# Side-chain swaps in a minibinder against a FrmR-family regulator

Our target was a FrmR-family DNA-binding transcriptional regulator from Hyphomicrobiales: MADSELKDGRIYLRRTDEERKPILQRLNRIEGQVRGLRAMIEEDRYCQDEVQQINAVTAALREVALIIISQHVSEGIELASQGADNSEAIHDVMSVLRSAMRFKE

We began with this 90-residue minibinder: SEEEEEEEEEEVFDRFEKLLKKIVSKIKEYKKAKEEDKKKIIEELIELLKDMLKLIFEAVPGPSEQGPKFKEILLNVVITIYRSLKKILQ

Backbone model:
């Protein structure tokens, strides 16, 4: 991360273009996958094929979430180890992990 | 029950947080340590990572309908921590 900051107990990531690009490229692919699903619905494709496309989109979104979480954890450890308010950085990392594990809550 | 499952998940997160705090503390020790002591500190960091992996396999229920997905998330977090340590301790 280029220059992330801990503000009010939260880590705000400052991604470089190289760090941002893999996320945006995956999101561009997901947009195409959603358009493909829309076309399947318009064509009244077999239900199992439509649901499989939904499952593919869901899996792709989960990969994006994992990248985002990994970047947050990496930056949180770096900030905490540099002598910044390390209890706040660790707490924010754990808050993000709890949220990620409880998506349906 | 959802309440019992929720309490078990909070216990896992509390243990994860304790391990993470120990890792950060060991990183700070590493930065101040004499060169001859650094290898021992790295070994202790590796043991903490092993403790995290053990926690994932022992405490996170594998049979729940969401278990495989959440176990995957935690495993990726441990891998991320390992990679972060390699960068910091270079």
């Amino acid at each position: 991360m280029a220059d992330s900051e801990l503000k009010d107990g939260r880590i705000y990531l400052r991604r470089t273009d190289e760090e941002r690009k893999p996320i945006l490229q995956r999101l561009n692919r997901i947009e195409g996958q959603v358009r493909g699903l829309r076309a399947m619905i318009e064509e009244d494709r077999y239900c199992q094929d439509e649901v499989q496309q939904i499952n593919a989109v869901t899996a792709a979104l989960r990969e994006v979430a994992l990248i985002i979480i990994s970047q947050h954890v990496s930056e949180g450890i770096e900030l905490a180890s540099q002598g910044a308010d390390n209890s706040e950085a660790i707490h924010d990392v754990m808050s993000v992990l709890r949220s990620a594990m409880r998506f349906k809550e | 029950s959802e309440e019992e499952e929720e309490e078990e998940e909070e216990e896992v997160f509390d243990r994860f947080e304790k391990l993470l705090k120990k890792i950060v503390s060991k990183i700070k020790e590493y930065k101040k340590a004499k060169e001859e002591d650094k290898k021992k500190i790295i070994e202790e960091l590796i043991e903490l990572l092993k403790d995290m992996l053990k926690l994932i396999f022992e405490a996170v229920p594998g049979p729940s309908e969401q278990g495989p997905k959440f176990k995957e998330i935690l495993l990726n977090v441990v891998i991320t921590i390992y990679r972060s340590l390699k960068k910091i301790l270079q």

Let's look at the site. It was mostly helical, with a hydrophobic strip formed by the target's V73, I77, I90, M94, L97 and M101, bordered by polar residues such as S70, S74, S81 and R98. The binder laid its first and third helices along it. Every structure and outcome here was computed, not measured. At each step, we compared a variant with the current lead, meaning the best design up to that point.

## Step 1: T80N

T80N yielded a binder predicted to grip the target less firmly than the starting design. On the binder's third helix, T80 had hydrogen-bonded to the target's S70 while resting against S70, V73 and S74. With asparagine, no reliable bound arrangement emerged, so we had no new contacts to inspect. Threonine's pairing of a hydroxyl and a methyl group plausibly suited this partly polar spot. We kept T80.

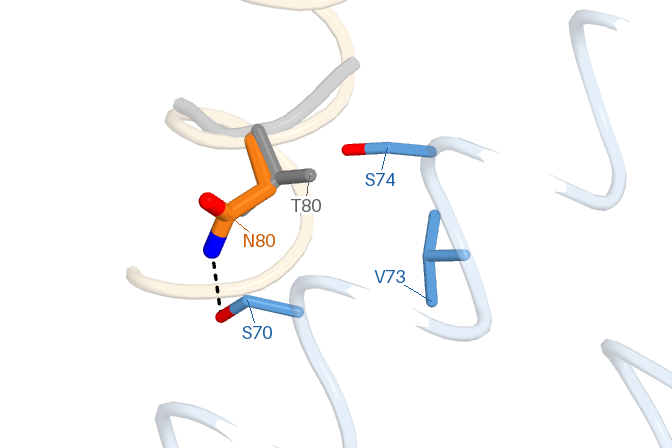
T80N beside target S70, V73 and S74, with the old side chain gray, the new one orange and the target's residues blue. Each close-up shows one of several predicted models, with close polar atoms joined by dashes; the discussion ignores those that don't recur across predictions.

## Step 2: K21L

According to the prediction, K21L made the binder better at holding the target. On the first helix, lysine had leaned on the target's I90. Leucine kept that contact and also reached N86 and S87, while the binder's E17 gained a hydrogen bond to target H91. A branched hydrocarbon probably covered this end of the hydrophobic strip better than a flexible, charged chain. This variant became the current lead.

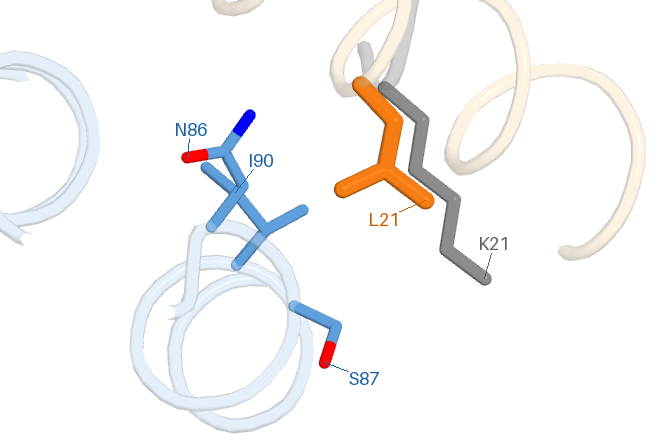
K21L with target N86, S87 and I90.

## Step 3: I81T

In terms of predicted binding, I81T was neither a gain nor a loss. From the third helix, both isoleucine and threonine touched the target's I77, although the binder's L20 lost its own contact with that residue. Threonine shares isoleucine's branching near the backbone, which may have preserved enough of the fit. The current lead kept I81.

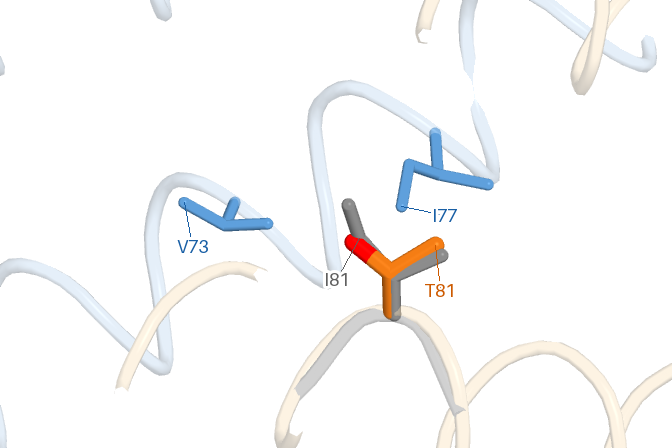
I81T with target V73 and I77.

## Step 4: K69Q

In our computational screen, K69Q was predicted to leave binding unchanged. The third helix's K69 had placed a positive charge near the target's R62, so you might have expected a neutral residue to help. Glutamine only grazed R62, and the binder's E10 stopped packing against target R98. Perhaps the repulsion had cost little between such mobile side chains. We left this swap behind.

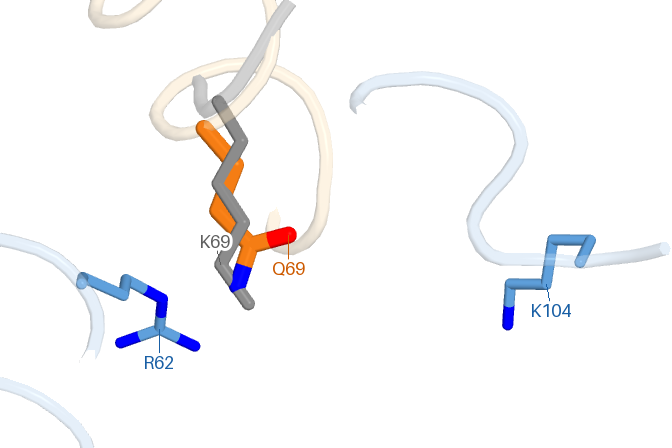
K69Q with target R62 and K104.

## Step 5: S84T

With S84T in place, modelled binding was stronger than for the current lead. This third-helix serine had hydrogen-bonded to the target's S74 in the starting design, but hardly reached it in the current lead. Threonine made that bond and also packed against target I77.

Elsewhere, the binder's I27 gained contact with target S81, its K31 bonded to the backbone of that serine, and its I88 met target E78. The likely explanation was that the added methyl group reached the hydrophobic strip while the hydroxyl served its polar border. We carried S84T forward alongside K21L.

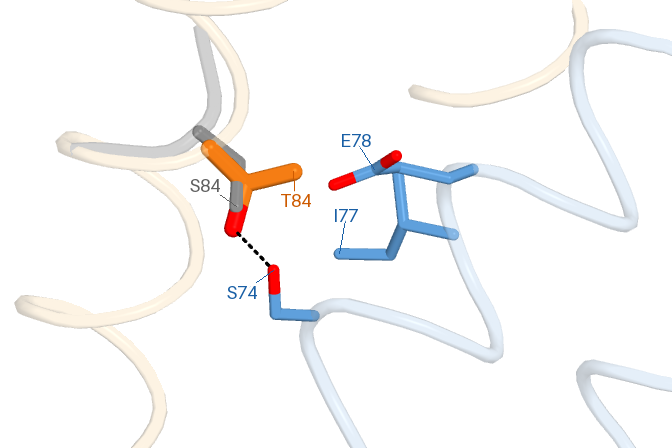
S84T with target S74, I77 and E78.

## Step 6: E9M and I88L

The model said that E9M and I88L together strengthened the interface. On the first helix, E9 had only brushed the target's R102, whereas methionine settled against target F103, a reasonable partnership between a flexible nonpolar chain and an aromatic ring. On the third helix, L88 lay against target E78, as isoleucine had.

The gain came even though binder E10 lost a salt bridge to target R102 and binder K31 lost its bond to the backbone of target S81. Neither swap was tried alone, so we could not divide the credit. Both entered the current lead.

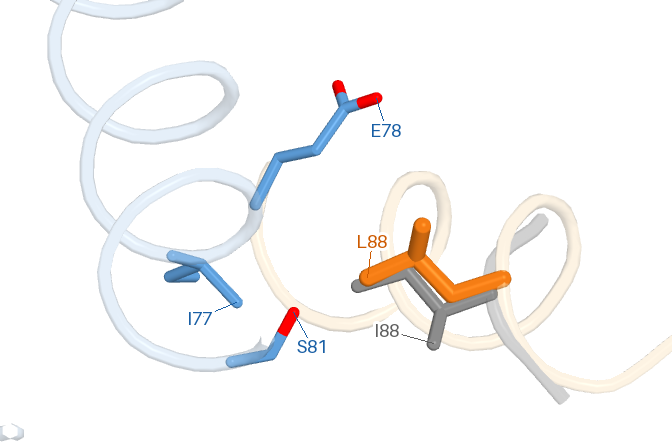
I88L with target I77, E78 and S81.

## Step 7: K87R

K87R gave a binder expected to grip the target about as firmly as the current lead. Near the end of the third helix, lysine had made only glancing contact with the target's M1 and E78. Arginine formed a salt bridge with E78 and a hydrogen bond to S74. Those looked attractive, but exposed polar groups give up interactions with water when they pair, which may have cancelled the benefit. K87 stayed.

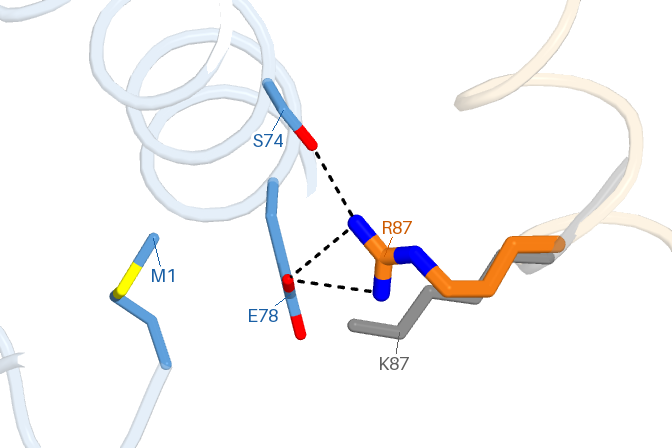
K87R with target M1, S74 and E78.

## Step 8: V24P

By the prediction, V24P made the binder no better or worse at holding the target. In the first helix, valine had contacted the target's A80, N86 and I90, and proline kept these and added S81. Binder E10 gained packing against target R98 and binder E17 a salt bridge to it, while binder L21 lost touch with target N86. Proline usually strains a helix, though its compact ring may have filled much the same space here. We retained valine.

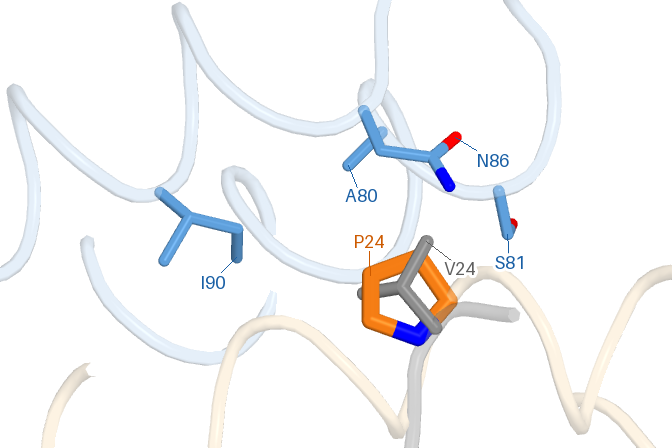
V24P with target A80, S81, N86 and I90.

## Step 9: Q66R and I81T

For computed binding, the pair Q66R and I81T was neither an advance nor a setback. At the start of the third helix, position 66 traded the target's F103 for K104, while position 81 stayed against target I77. The binder's E72 and N76 picked up contacts with target L66, and its I73 with target A100. Meanwhile, binder F16, L20 and L74 lost their packing against target M94, I77 and M101, respectively. Gains and losses may have balanced, and neither swap was kept.

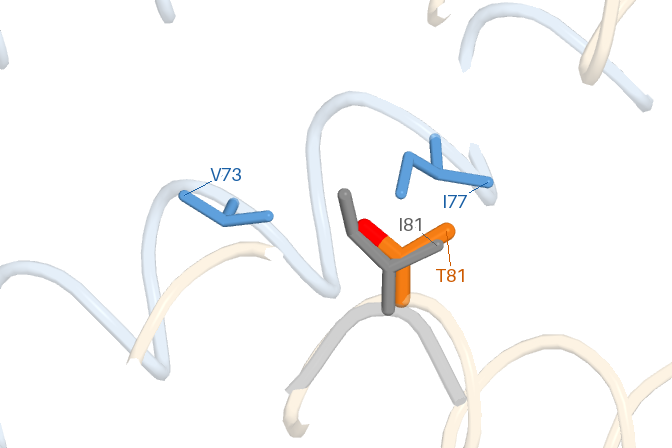
I81T with target V73 and I77.

## Step 10: Q66R

Screened on its own, Q66R was predicted to leave binding where it was. Glutamine had rested against the target's F103, while arginine merely skimmed R102 and F103. Loosening that contact carried no evident cost, suggesting that the binder depended little on Q66. The current lead stood.

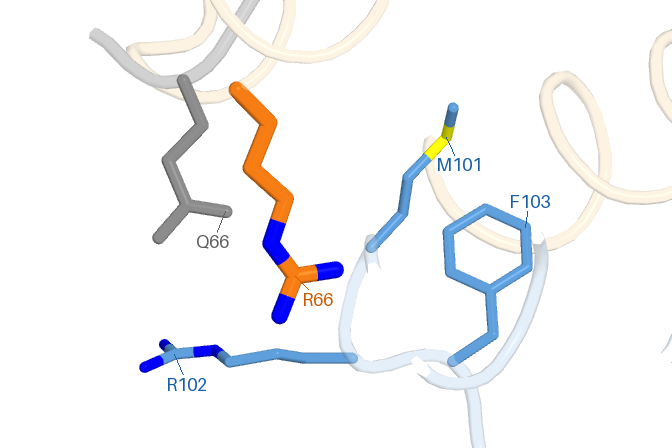
Q66R with target M101, R102 and F103.

## Step 11: Q66M

With Q66M in place, predicted binding was about the same as for the current lead. Methionine might have seemed a natural partner for the target's F103, but it lost glutamine's contact there and found no lasting replacement. Like arginine, it pointed to a peripheral role for this position. We kept Q66.

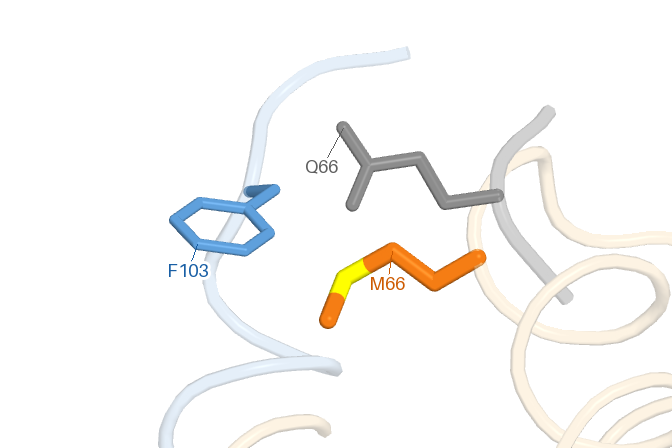
Q66M with target F103.

## Step 12: E6V

The model said E6V left the strength of the interface intact. Early in the first helix, glutamate had lain against the target's F103, whereas the shorter valine made no consistent contact. That contact with the target's tail was apparently dispensable, and the swap was not carried forward.

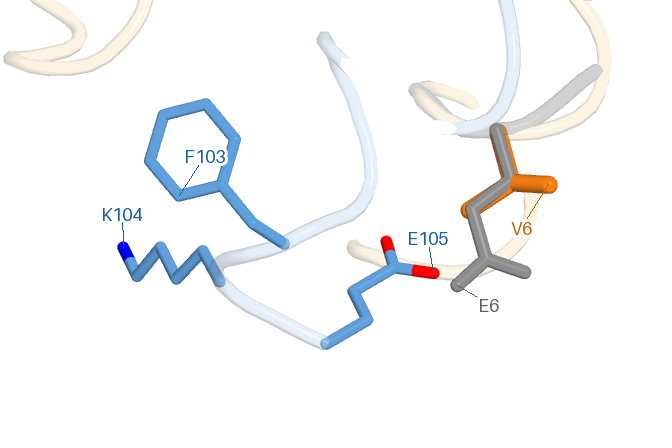
E6V with target F103, K104 and E105.

## Step 13: E72A

E72A produced a binder computed to grip just as firmly as the current lead. This third-helix glutamate had scarcely reached the target's L66, and alanine had no regular partner at all. There was probably little to lose by trimming it. E72 remained.

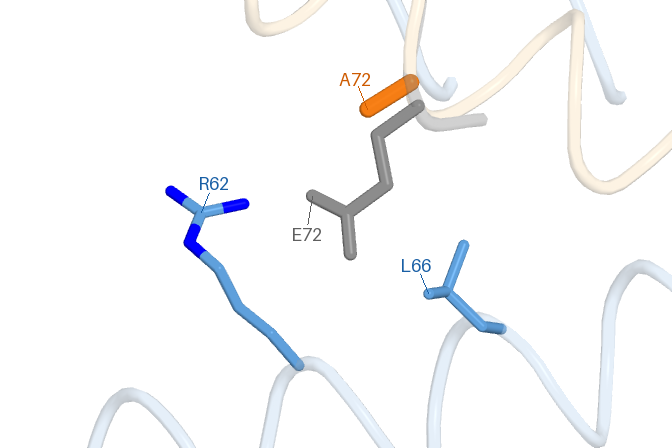
E72A with target R62 and L66.

## Step 14: F70A

According to the prediction, F70A left the binder about equally good at holding the target. From the third helix, phenylalanine had covered the target's M101 and F103, while alanine touched only M101. Removing a whole ring is a large change, but other binder residues also packed around M101 and may have made it redundant. The current lead kept F70.

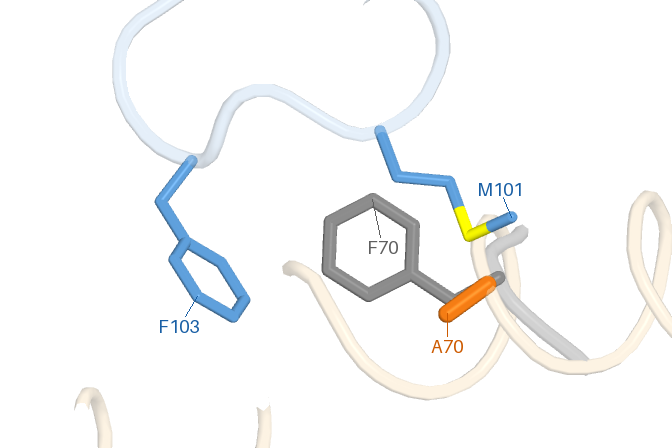
F70A with target M101 and F103.

## Step 15: F13K

In terms of predicted binding, F13K was a move backward from the current lead. The first helix's F13 had nestled among the target's M94, L97, R98 and M101. Lysine retained R98 and M101 but lost M94 and L97. A new salt bridge from binder E17 to target R98, and packing of binder I73 against target A100, did not make up for it.

This patch presumably favored a broad nonpolar ring over a narrow chain that brought positive charge next to R98. We kept F13.

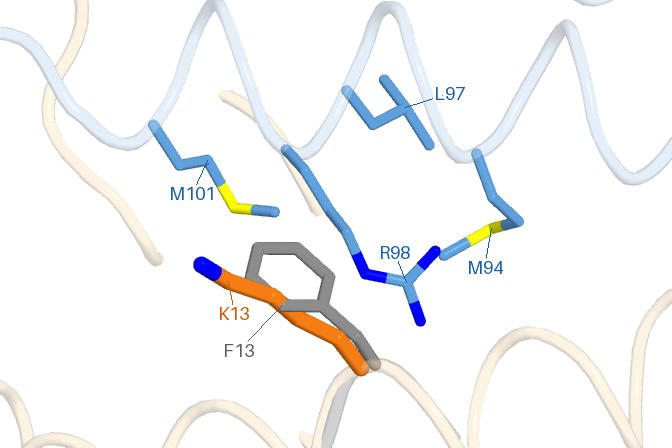
F13K with target M94, L97, R98 and M101.

## Step 16: K69Q and K87R

In our screen, K69Q and K87R together were predicted to leave binding unchanged. Like the lysine before it, Q69 only brushed the target's R62, and it also grazed K104. R87 again bonded to target S74 and paired with E78, while binder I73 gained contact with target A100. Swaps that had been neutral separately were neutral together, and we adopted neither.

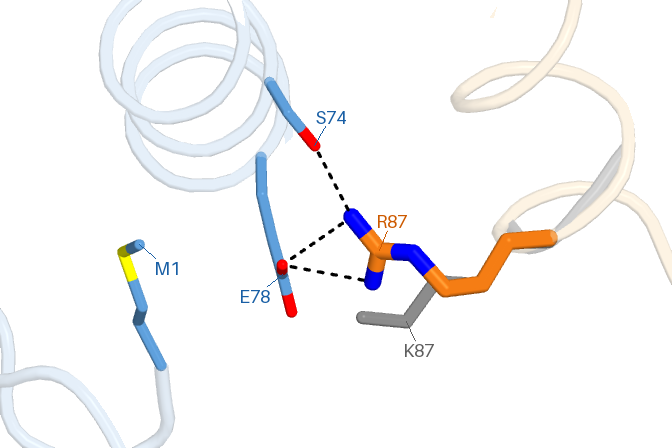
K87R with target M1, S74 and E78.

## The final design: E9M, K21L, S84T and I88L

The overall best was the design from step 6: SEEEEEEEMEEVFDRFEKLLLKIVSKIKEYKKAKEEDKKKIIEELIELLKDMLKLIFEAVPGPSEQGPKFKEILLNVVITIYRTLKKLLQ

Its predicted binding was far better than that of the starting design, and its interface was modelled with confidence.

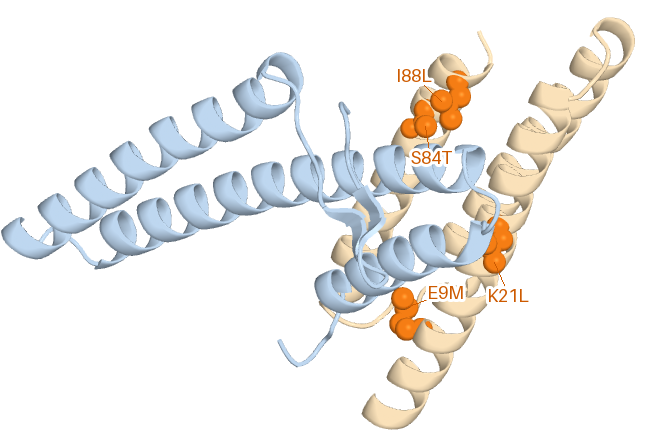
The whole final complex, with the target pale blue, the binder pale orange and the side chains changed by E9M, K21L, S84T and I88L as orange spheres.

## What this target wanted from a binder

So what should you take away? The predictions favored nonpolar coverage of the target's hydrophobic strip. That meant an aromatic ring at binder position 13, against target M94, L97 and M101, and leucine at 21, against target I90. The binder's F16, L20, V24, I73, L74, V77 and I81 completed that surface. Its acidic E10 and D14 paired with target R98, and its K28 hydrogen-bonded to target A80, G83 and N86, although most of these supporting positions were never varied.

Along the target's S70 and S74, the predictions favored threonine at binder positions 80 and 84, where one small side chain could both hydrogen-bond and pack. They also favored methionine at 9 and leucine at 88, with evidence only for the pair.

The swaps to avoid were lysine at binder position 13 and asparagine at 80. Those tried at 6, 24, 66, 69, 70, 72, 81 and 87 made little predicted difference, even when they added a salt bridge or removed a like charge. On this target, the predictions favored close nonpolar packing, with threonines where the hydrophobic strip met its polar border.